# A nanobody against a helical face of a bacterial HEPN domain protein

The surface covered by the nanobody was a largely helical patch of a bacterial HEPN domain-containing protein, where charged and polar side chains surrounded a few nonpolar ones. All structures and binding outcomes described here were computed, and none was measured.

Target sequence: MICYIHILTICAESPKLLYNAALFRVRNIFTGYDKEHRTENEVEVFQEVALLQRSYPNMHVRRVISYTHLEKMMRVTENADFFSGLPRQTAQQMVKQSVTDFKNWLASLREYKKHTRKVSG

Starting nanobody sequence: QVQLQESGGGLVQPGGSLRLSCAASGTSSKLYLLGWYRQAPGKERELVASIYKERRIEYAESVEGRFTISRDNVKNTLYLQMNSLKPEDTAMYYCRDDYYKSWGQGTQVTVSS

Modelled complex:
Amino acid sequence: MICYIHILTICAESPKLLYNAALFRVRNIFTGYDKEHRTENEVEVFQEVALLQRSYPNMHVRRVISYTHLEKMMRVTENADFFSGLPRQTAQQMVKQSVTDFKNWLASLREYKKHTRKVSG
Amino acid sequence: QVQLQESGGGLVQPGGSLRLSCAASGTSSKLYLLGWYRQAPGKERELVASIYKERRIEYAESVEGRFTISRDNVKNTLYLQMNSLKPEDTAMYYCRDDYYKSWGQGTQVTVSS
Repeated sequence: MICYIHILTICAESPKLLYNAALFRVRNIFTGYDKEHRTENEVEVFQEVALLQRSYPNMHVRRVISYTHLEKMMRVTENADFFSGLPRQTAQQMVKQSVTDFKNWLASLREYKKHTRKVSG
Repeated sequence: QVQLQESGGGLVQPGGSLRLSCAASGTSSKLYLLGWYRQAPGKERELVASIYKERRIEYAESVEGRFTISRDNVKNTLYLQMNSLKPEDTAMYYCRDDYYKSWGQGTQVTVSS
């Protein structure tokens, strides 16, 4: 079966799958925050936010979700990529990296907009 | 607006069983985070059982092992199978969507000799 042939491949790809699952949540929280008409993906992710905040009423998710809140959210929703057999520290690092990379993308976007406005004159 | 309609309540003897149903309508979005709550006279409303998608299930300690929450995604219906009912299970039972924070009107469950 494909699973047995891909054991080493799955191990090499599992951190990437988790990174992408985390980043998906970061993006959809950002784009869906205070949004009147959320997309299907935003609605799904905000139901995960609702479960987190019911489970931990003092965790107030912000527009850019913190690593701490995201990691807890993926635990309480029993996310399959988070619980895929990765060492705990590796899983936590992938989730943390997704938040860091998103913040870096926001900063890059702001810098691009400054240069675009200066050029358009 | 999400609309929730409970059914299946009634009067039953101790040790009996009931199956509650909750039909959801009024939204095109999938409702993943659903739950059953109950309120006995003079008490606060409490969570009985919650389901996220098909796998993440939570029960109140007082009902674990006796109640089973389930859902039918095709019918968009939430169920609560209640077995080994006790007089302390007597309450109004409510279906809730925790994302839209919508409540049903409730269905009365009375467990009495």

Residues are numbered sequentially along each chain, without an antibody numbering scheme. Mutations always refer to the binder, and each variant was built from and compared with the running best, initially the starting nanobody.

In the starting model, the binder's CDR1 lay along the target helix carrying V43, E44 and Q47. CDR2 spanned the target from E44 and L51 to T77 and E78, while CDR3 reached the target's R38, F46 and R54.

## The central helix and its flanks

The first variant combined Y32Q and Y52F, and the predicted effect was favorable for binding. Binder Q32 kept a backbone hydrogen bond to target Q47 but no longer lay against E44. Binder F52 gave up the tyrosine's hydrogen bond to target E48 while still resting on E48, L51 and T77, which suggests that the ring mattered more than its hydroxyl. Binder K53 gained a salt bridge to E48 and approached target R25, and binder L33 lost its backbone bond to Q47. Neither mutation could be credited alone, and the pair became the running best.

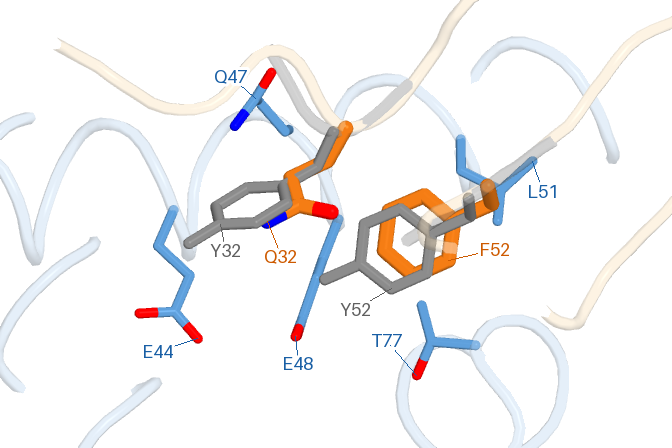
Y52F and Y32Q near target E44, Q47, E48, L51 and T77, with old side chains in gray, new ones in orange and target residues in blue. Only one of the repeated predictions is pictured each time, with dashes for its possible hydrogen bonds; the discussion ignores those that don't recur across predictions.

Under S29D, predicted affinity held roughly steady. In CDR1, the serine had only grazed target V43, whereas the aspartate settled against it. A carboxylate has little to offer a nonpolar valine, which may explain why closer contact brought no clear gain. The mutation was not kept.

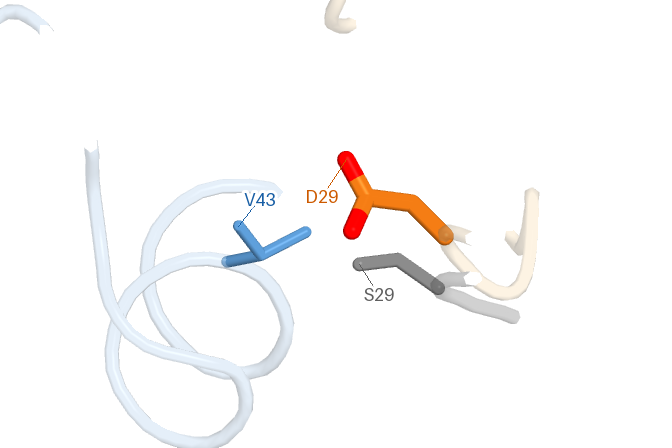
S29D beside target V43.

The S29N, K53Q, R55W, Y99N variant was predicted to bind far less avidly than the running best. No reliable bound arrangement emerged, so only the original contacts could be examined. Binder K53 had paired with target E48, and binder R55 had hydrogen-bonded to the backbone of target T77 and E78. In CDR3, binder Y99 had bonded to target R38 while covering F46 and Q47. Any of these changes could have contributed.

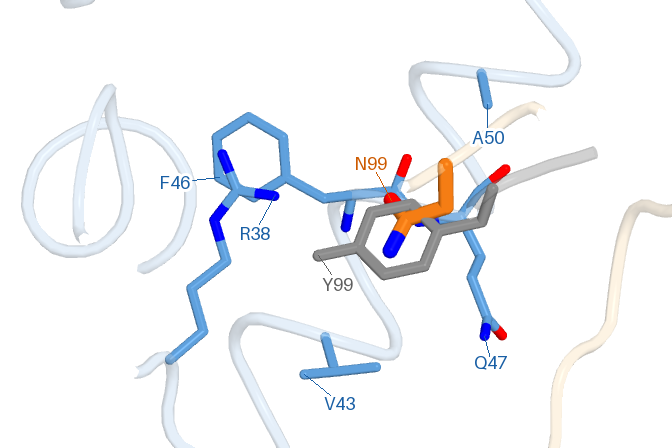
Y99N with target R38, V43, F46, Q47 and A50.

One would expect the variant with Q32K and F52G to bind much more weakly. The model could not place it with confidence. Glycine removed the entire ring that had covered target E48, L51 and T77, a plausible cause, although the new lysine beside target Q47 could not be excluded.

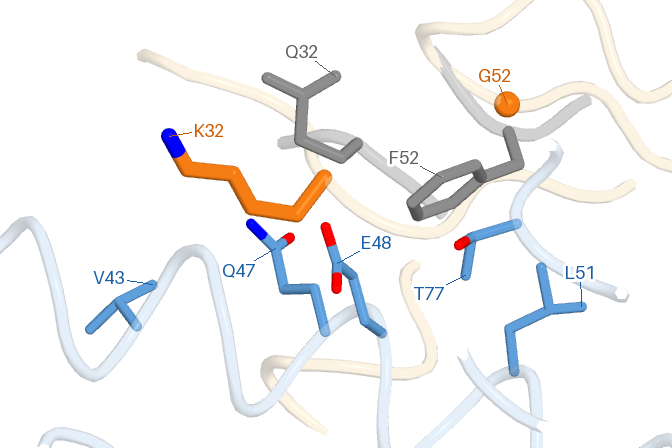
F52G and Q32K, laid onto the earlier design's pose, with target V43, Q47, E48, L51 and T77.

## CDR3 and CDR1 beside target F46 and Q47

Y99F was evaluated alone, and the result was a looser predicted binder. The phenylalanine still lay on target F46 and Q47 and also reached A50, but it could not hydrogen-bond to R38. Since the two side chains differ only by a hydroxyl, that bond was probably worth more than the added nonpolar contact.

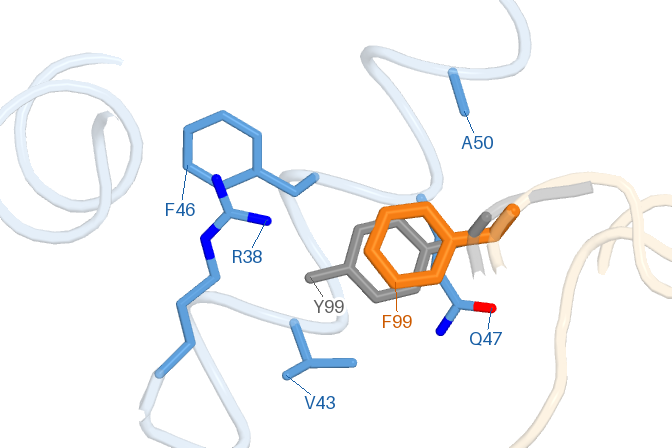
Y99F among target R38, V43, F46, Q47 and A50.

After S29I, R55S, Y99M and Y100D, the modelled interface was much less stable. Binder M99 lay against target V43, F46 and Q47 without bonding to R38. The other three new residues made no lasting target contact, so position 55 lost its bonds to the target backbone. A backbone bond to target Q47 also shifted from binder K30 to L31. Losing the tyrosine was a likely contributor, though not an isolated one.

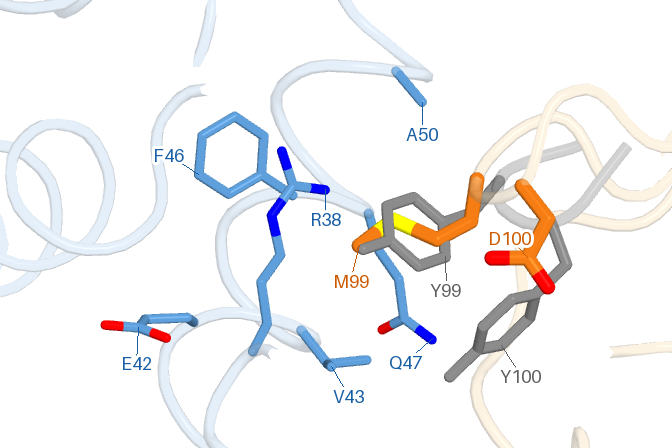
Y99M and Y100D with target R38, E42, V43, F46, Q47 and A50.

For K30T, the computed effect was unfavorable for binding. Both lysine and threonine bonded to target Q47 through the binder's backbone, and the only other change was that binder R56 no longer sat close to target R54. The contacts did not explain the decline.

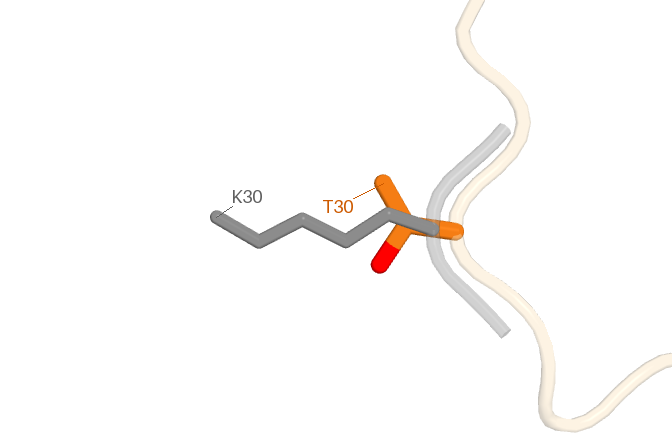
K30T, with no target residue close enough to be drawn.

## CDR2 and the surface from target L51 to E78

Under L31I, Q32Y, R56T and Y100M, predicted affinity went up. Binder R56 had lain on target L51 and E78 and bonded to the backbone of V76, but its positive charge sat near target R54. The shorter, neutral threonine removed that pairing of like charges and hydrogen-bonded to target E78 and the backbone of T77.

The restored binder Y32 again covered target E44, and binder L33 recovered its backbone bond to Q47, while binder K53 moved away from target R25 and lost its bridge to E48. Binder I31 only brushed the target, and M100 had no steady contact. Positions 32 and 56 offered the readiest explanations, but neither was isolated. All four mutations were carried forward.

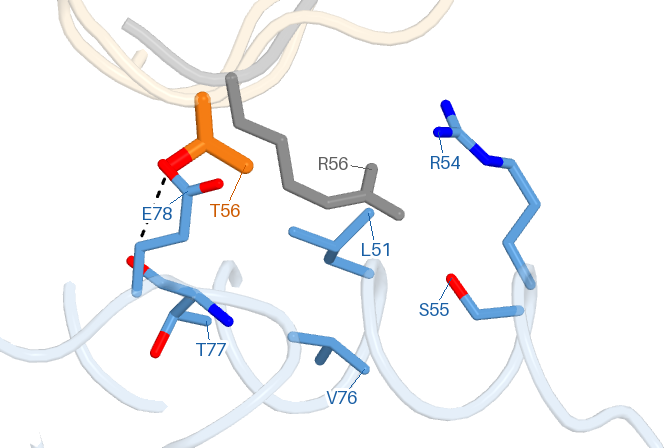
R56T with target L51, R54, S55, V76, T77 and E78.

The S29T, Y32R, R55I, D98V variant was expected to bind far less avidly than the running best. Its position on the target was uncertain. Binder positions 29 and 55 had made only marginal contact, so suspicion fell on the loss of the Y32 ring over target E44 and Q47, and of the salt bridge from binder D98 to target R54.

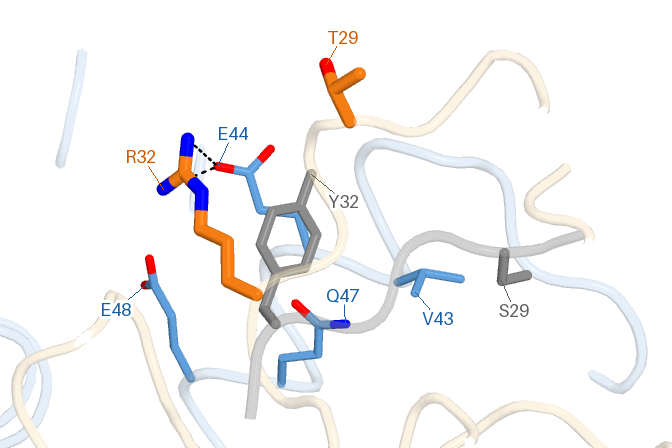
Y32R and S29T near target V43, E44, Q47 and E48.

With I31Y, L33K, F52W and D98N, one would expect much weaker binding. No dependable complex was obtained. The mutations put a charge where binder L33 had met the nonpolar target A50 and L51, enlarged the ring at position 52, and neutralized a partner of target R54. Their separate costs could not be resolved.

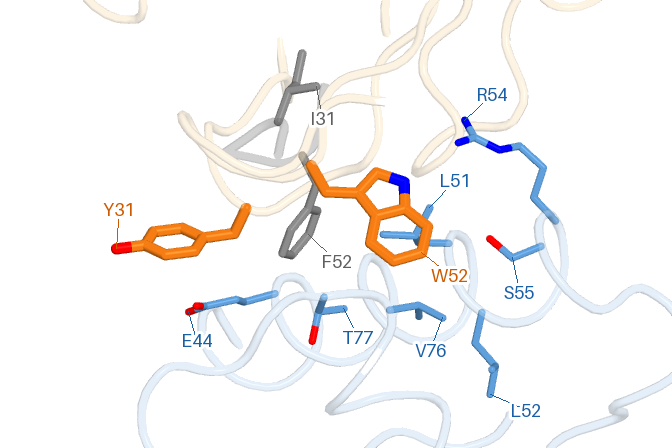
F52W and I31Y, laid onto the earlier design's pose, with target E44, L51, L52, R54, S55, V76 and T77.

R55S was then evaluated by itself and gave a tighter predicted binder. In this background the arginine had only skimmed target T77 and E78, and the serine just grazed E78. No new bond accounted for the gain, and binder K53 even moved back toward target R25. Trimming a long, flexible side chain that did little at the interface may have helped. This variant became the running best, showing that a mutation from a poorly performing combination could be useful in another setting.

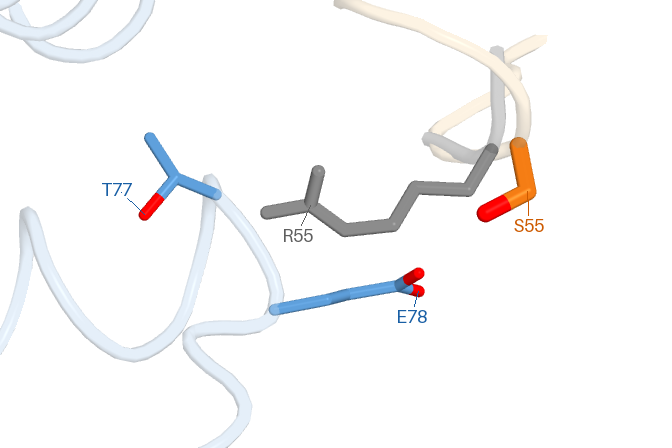
R55S beside target T77 and E78.

## Around target R38, Q47 and R54

After S50Y and Y99P, the interface was predicted to be far less stable. The model found no convincing way to dock the variant. A bulky ring replaced the small binder serine that had hydrogen-bonded to target R54, and proline removed the tyrosine's reach to target R38 and F46 while constraining the CDR3 backbone. Either could have been disruptive.

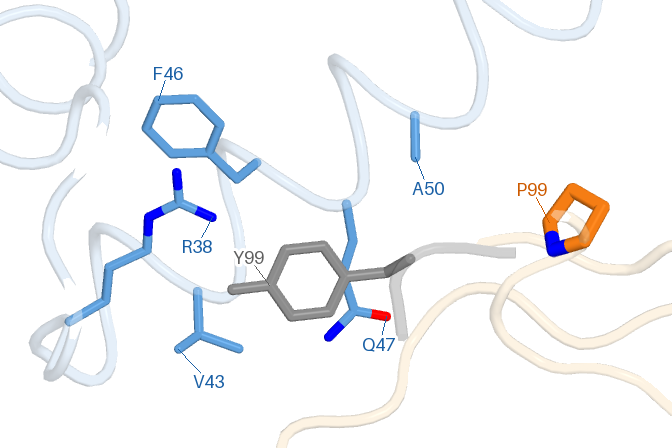
Y99P, laid onto the earlier design's pose, with target R38, V43, F46, Q47 and A50.

The predicted effect of I31N with Y32K was unfavorable for binding. Binder N31 made closer contact with target Q47, but K32 kept only the backbone bond to that residue, losing the ring's contact with E44 and Q47. The lysine formed no salt bridge with the nearby E44. Binder K30 also lost its backbone bond to Q47, suggesting that the pair had unsettled CDR1.

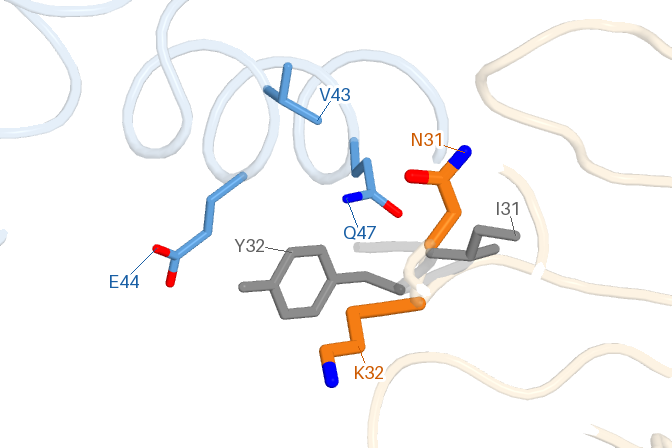
Y32K and I31N near target V43, E44 and Q47.

Under T56I and Y99R, computed affinity fell sharply. Binder I56 still lay on target T77 and E78 but lacked the hydroxyl to bond with them. Binder R99 made only glancing contact with target V43 and Q47, leaving R38 and F46 behind, and an arginine is a poor partner for the positive R38. The bridge from binder D98 to target R54 also disappeared, so the damage may have had several sources.

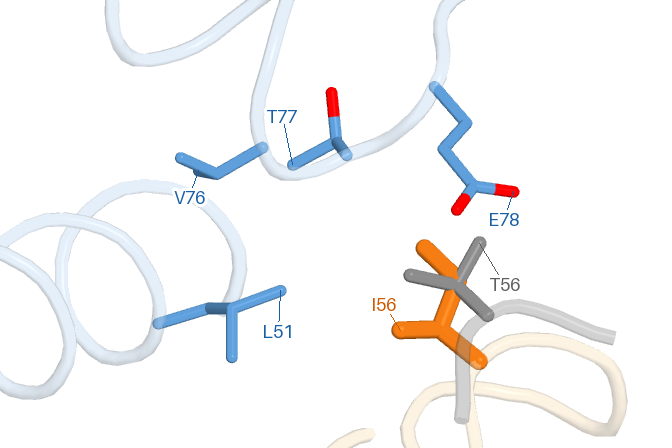
T56I with target L51, V76, T77 and E78.

The Y99N variant was predicted to bind far less avidly than the running best. Asparagine touched target Q47 but reached neither F46 nor R38, and binder T56 lost its bond to target E78. This single mutation produced a large decline where Y99F, in an earlier background, had produced a more moderate one. Both the ring and its hydroxyl therefore appeared to contribute.

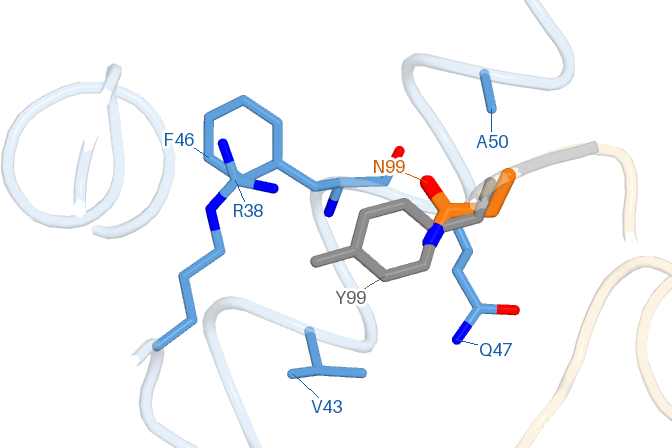
Y99N alongside target R38, V43, F46, Q47 and A50.

One would expect the S29R, Y32W, S55N, Y99G variant to bind much more weakly. It had no trustworthy bound structure. Glycine stripped away the side chain that had engaged target R38, F46 and Q47, which agreed with the other results at binder position 99, although the larger residues at 29, 32 and 55 may have added to the loss.

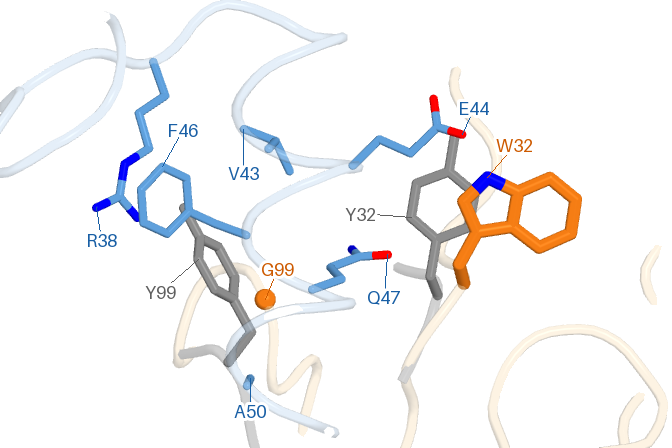
Y99G and Y32W with target R38, V43, E44, F46, Q47 and A50.

Y32F and D98Q were evaluated together and gave a far looser predicted binder. Binder F32 preserved the tyrosine's contacts with target E44 and Q47. Binder Q98 still reached target R54, but through a neutral hydrogen bond in place of a salt bridge. The lost charge was the more likely cause, though D98Q was never tested alone.

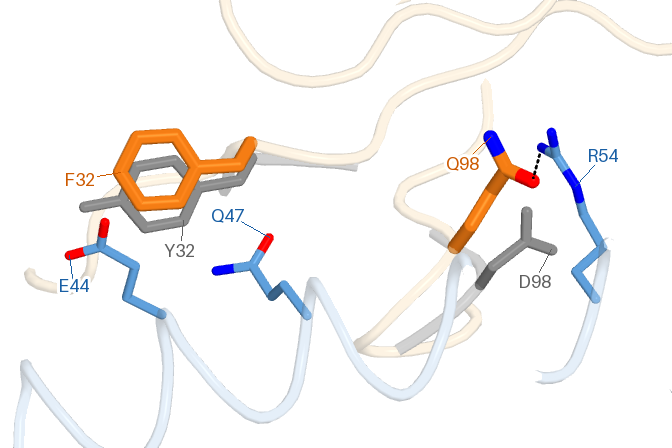
Y32F and D98Q with target E44, Q47 and R54.

After Y32T, F52Y, D98K and Y99R, the predicted interface was much less stable. The variant could not be positioned reliably. It removed the rings at binder positions 32 and 99 and put positive charges at the positions that had faced target R54 and R38. Tyrosine at binder position 52 had been accommodated in the starting design and seemed a less likely cause.

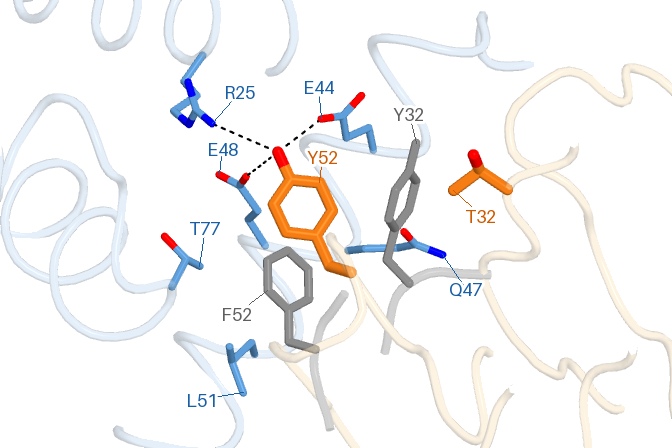
F52Y and Y32T with target R25, E44, Q47, E48, L51 and T77.

## The whole interface

The best design overall was the R55S variant, which differed from the start by L31I, Y52F, R55S, R56T and Y100M. It was predicted to bind far better than the starting nanobody, and its interface was modelled with confidence.

Final nanobody sequence: QVQLQESGGGLVQPGGSLRLSCAASGTSSKIYLLGWYRQAPGKERELVASIFKESTIEYAESVEGRFTISRDNVKNTLYLQMNSLKPEDTAMYYCRDDYMKSWGQGTQVTVSS

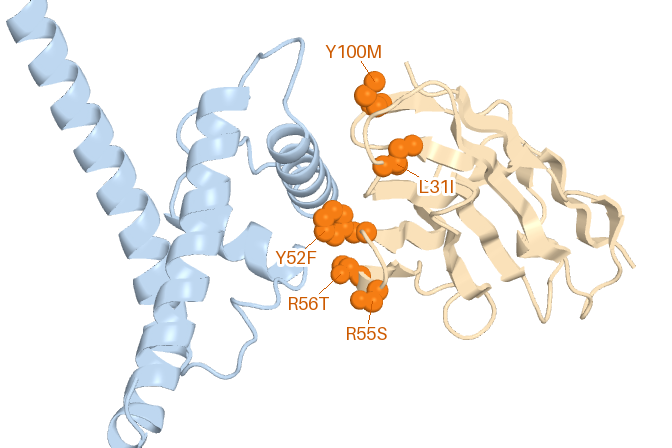
The whole final complex, with the target in pale blue, the binder in pale orange and the side chains that differ from the start as orange spheres.

The clearest preference in the predictions was for tyrosine at binder position 99, with its ring on target F46 and Q47 and its hydroxyl at R38. Every replacement fared worse, alone or in combination. Target R54 appeared to favor an acidic partner at binder position 98, supported by a salt bridge from binder E58, a hydrogen bond from S50 and contact with framework L47.

Along the central helix, the best model held target Q47 through the backbone of binder K30, Y32 and L33, with lysine preferred to threonine at position 30. It placed binder Y32 over target E44, with binder K53 as a salt-bridge partner, and the nonpolar binder L33 and F52 over target L51. Near target T77 and E78, the predictions favored small hydroxyl-bearing residues at binder positions 55 and 56, although only the change at 55 was isolated. Binder position 29 accepted aspartate with little effect.

The predictions favored designs that avoided positive charge facing target R38 or R54, kept the acid at binder position 98, and did not trade the rings at binder positions 52 and 99 for small side chains.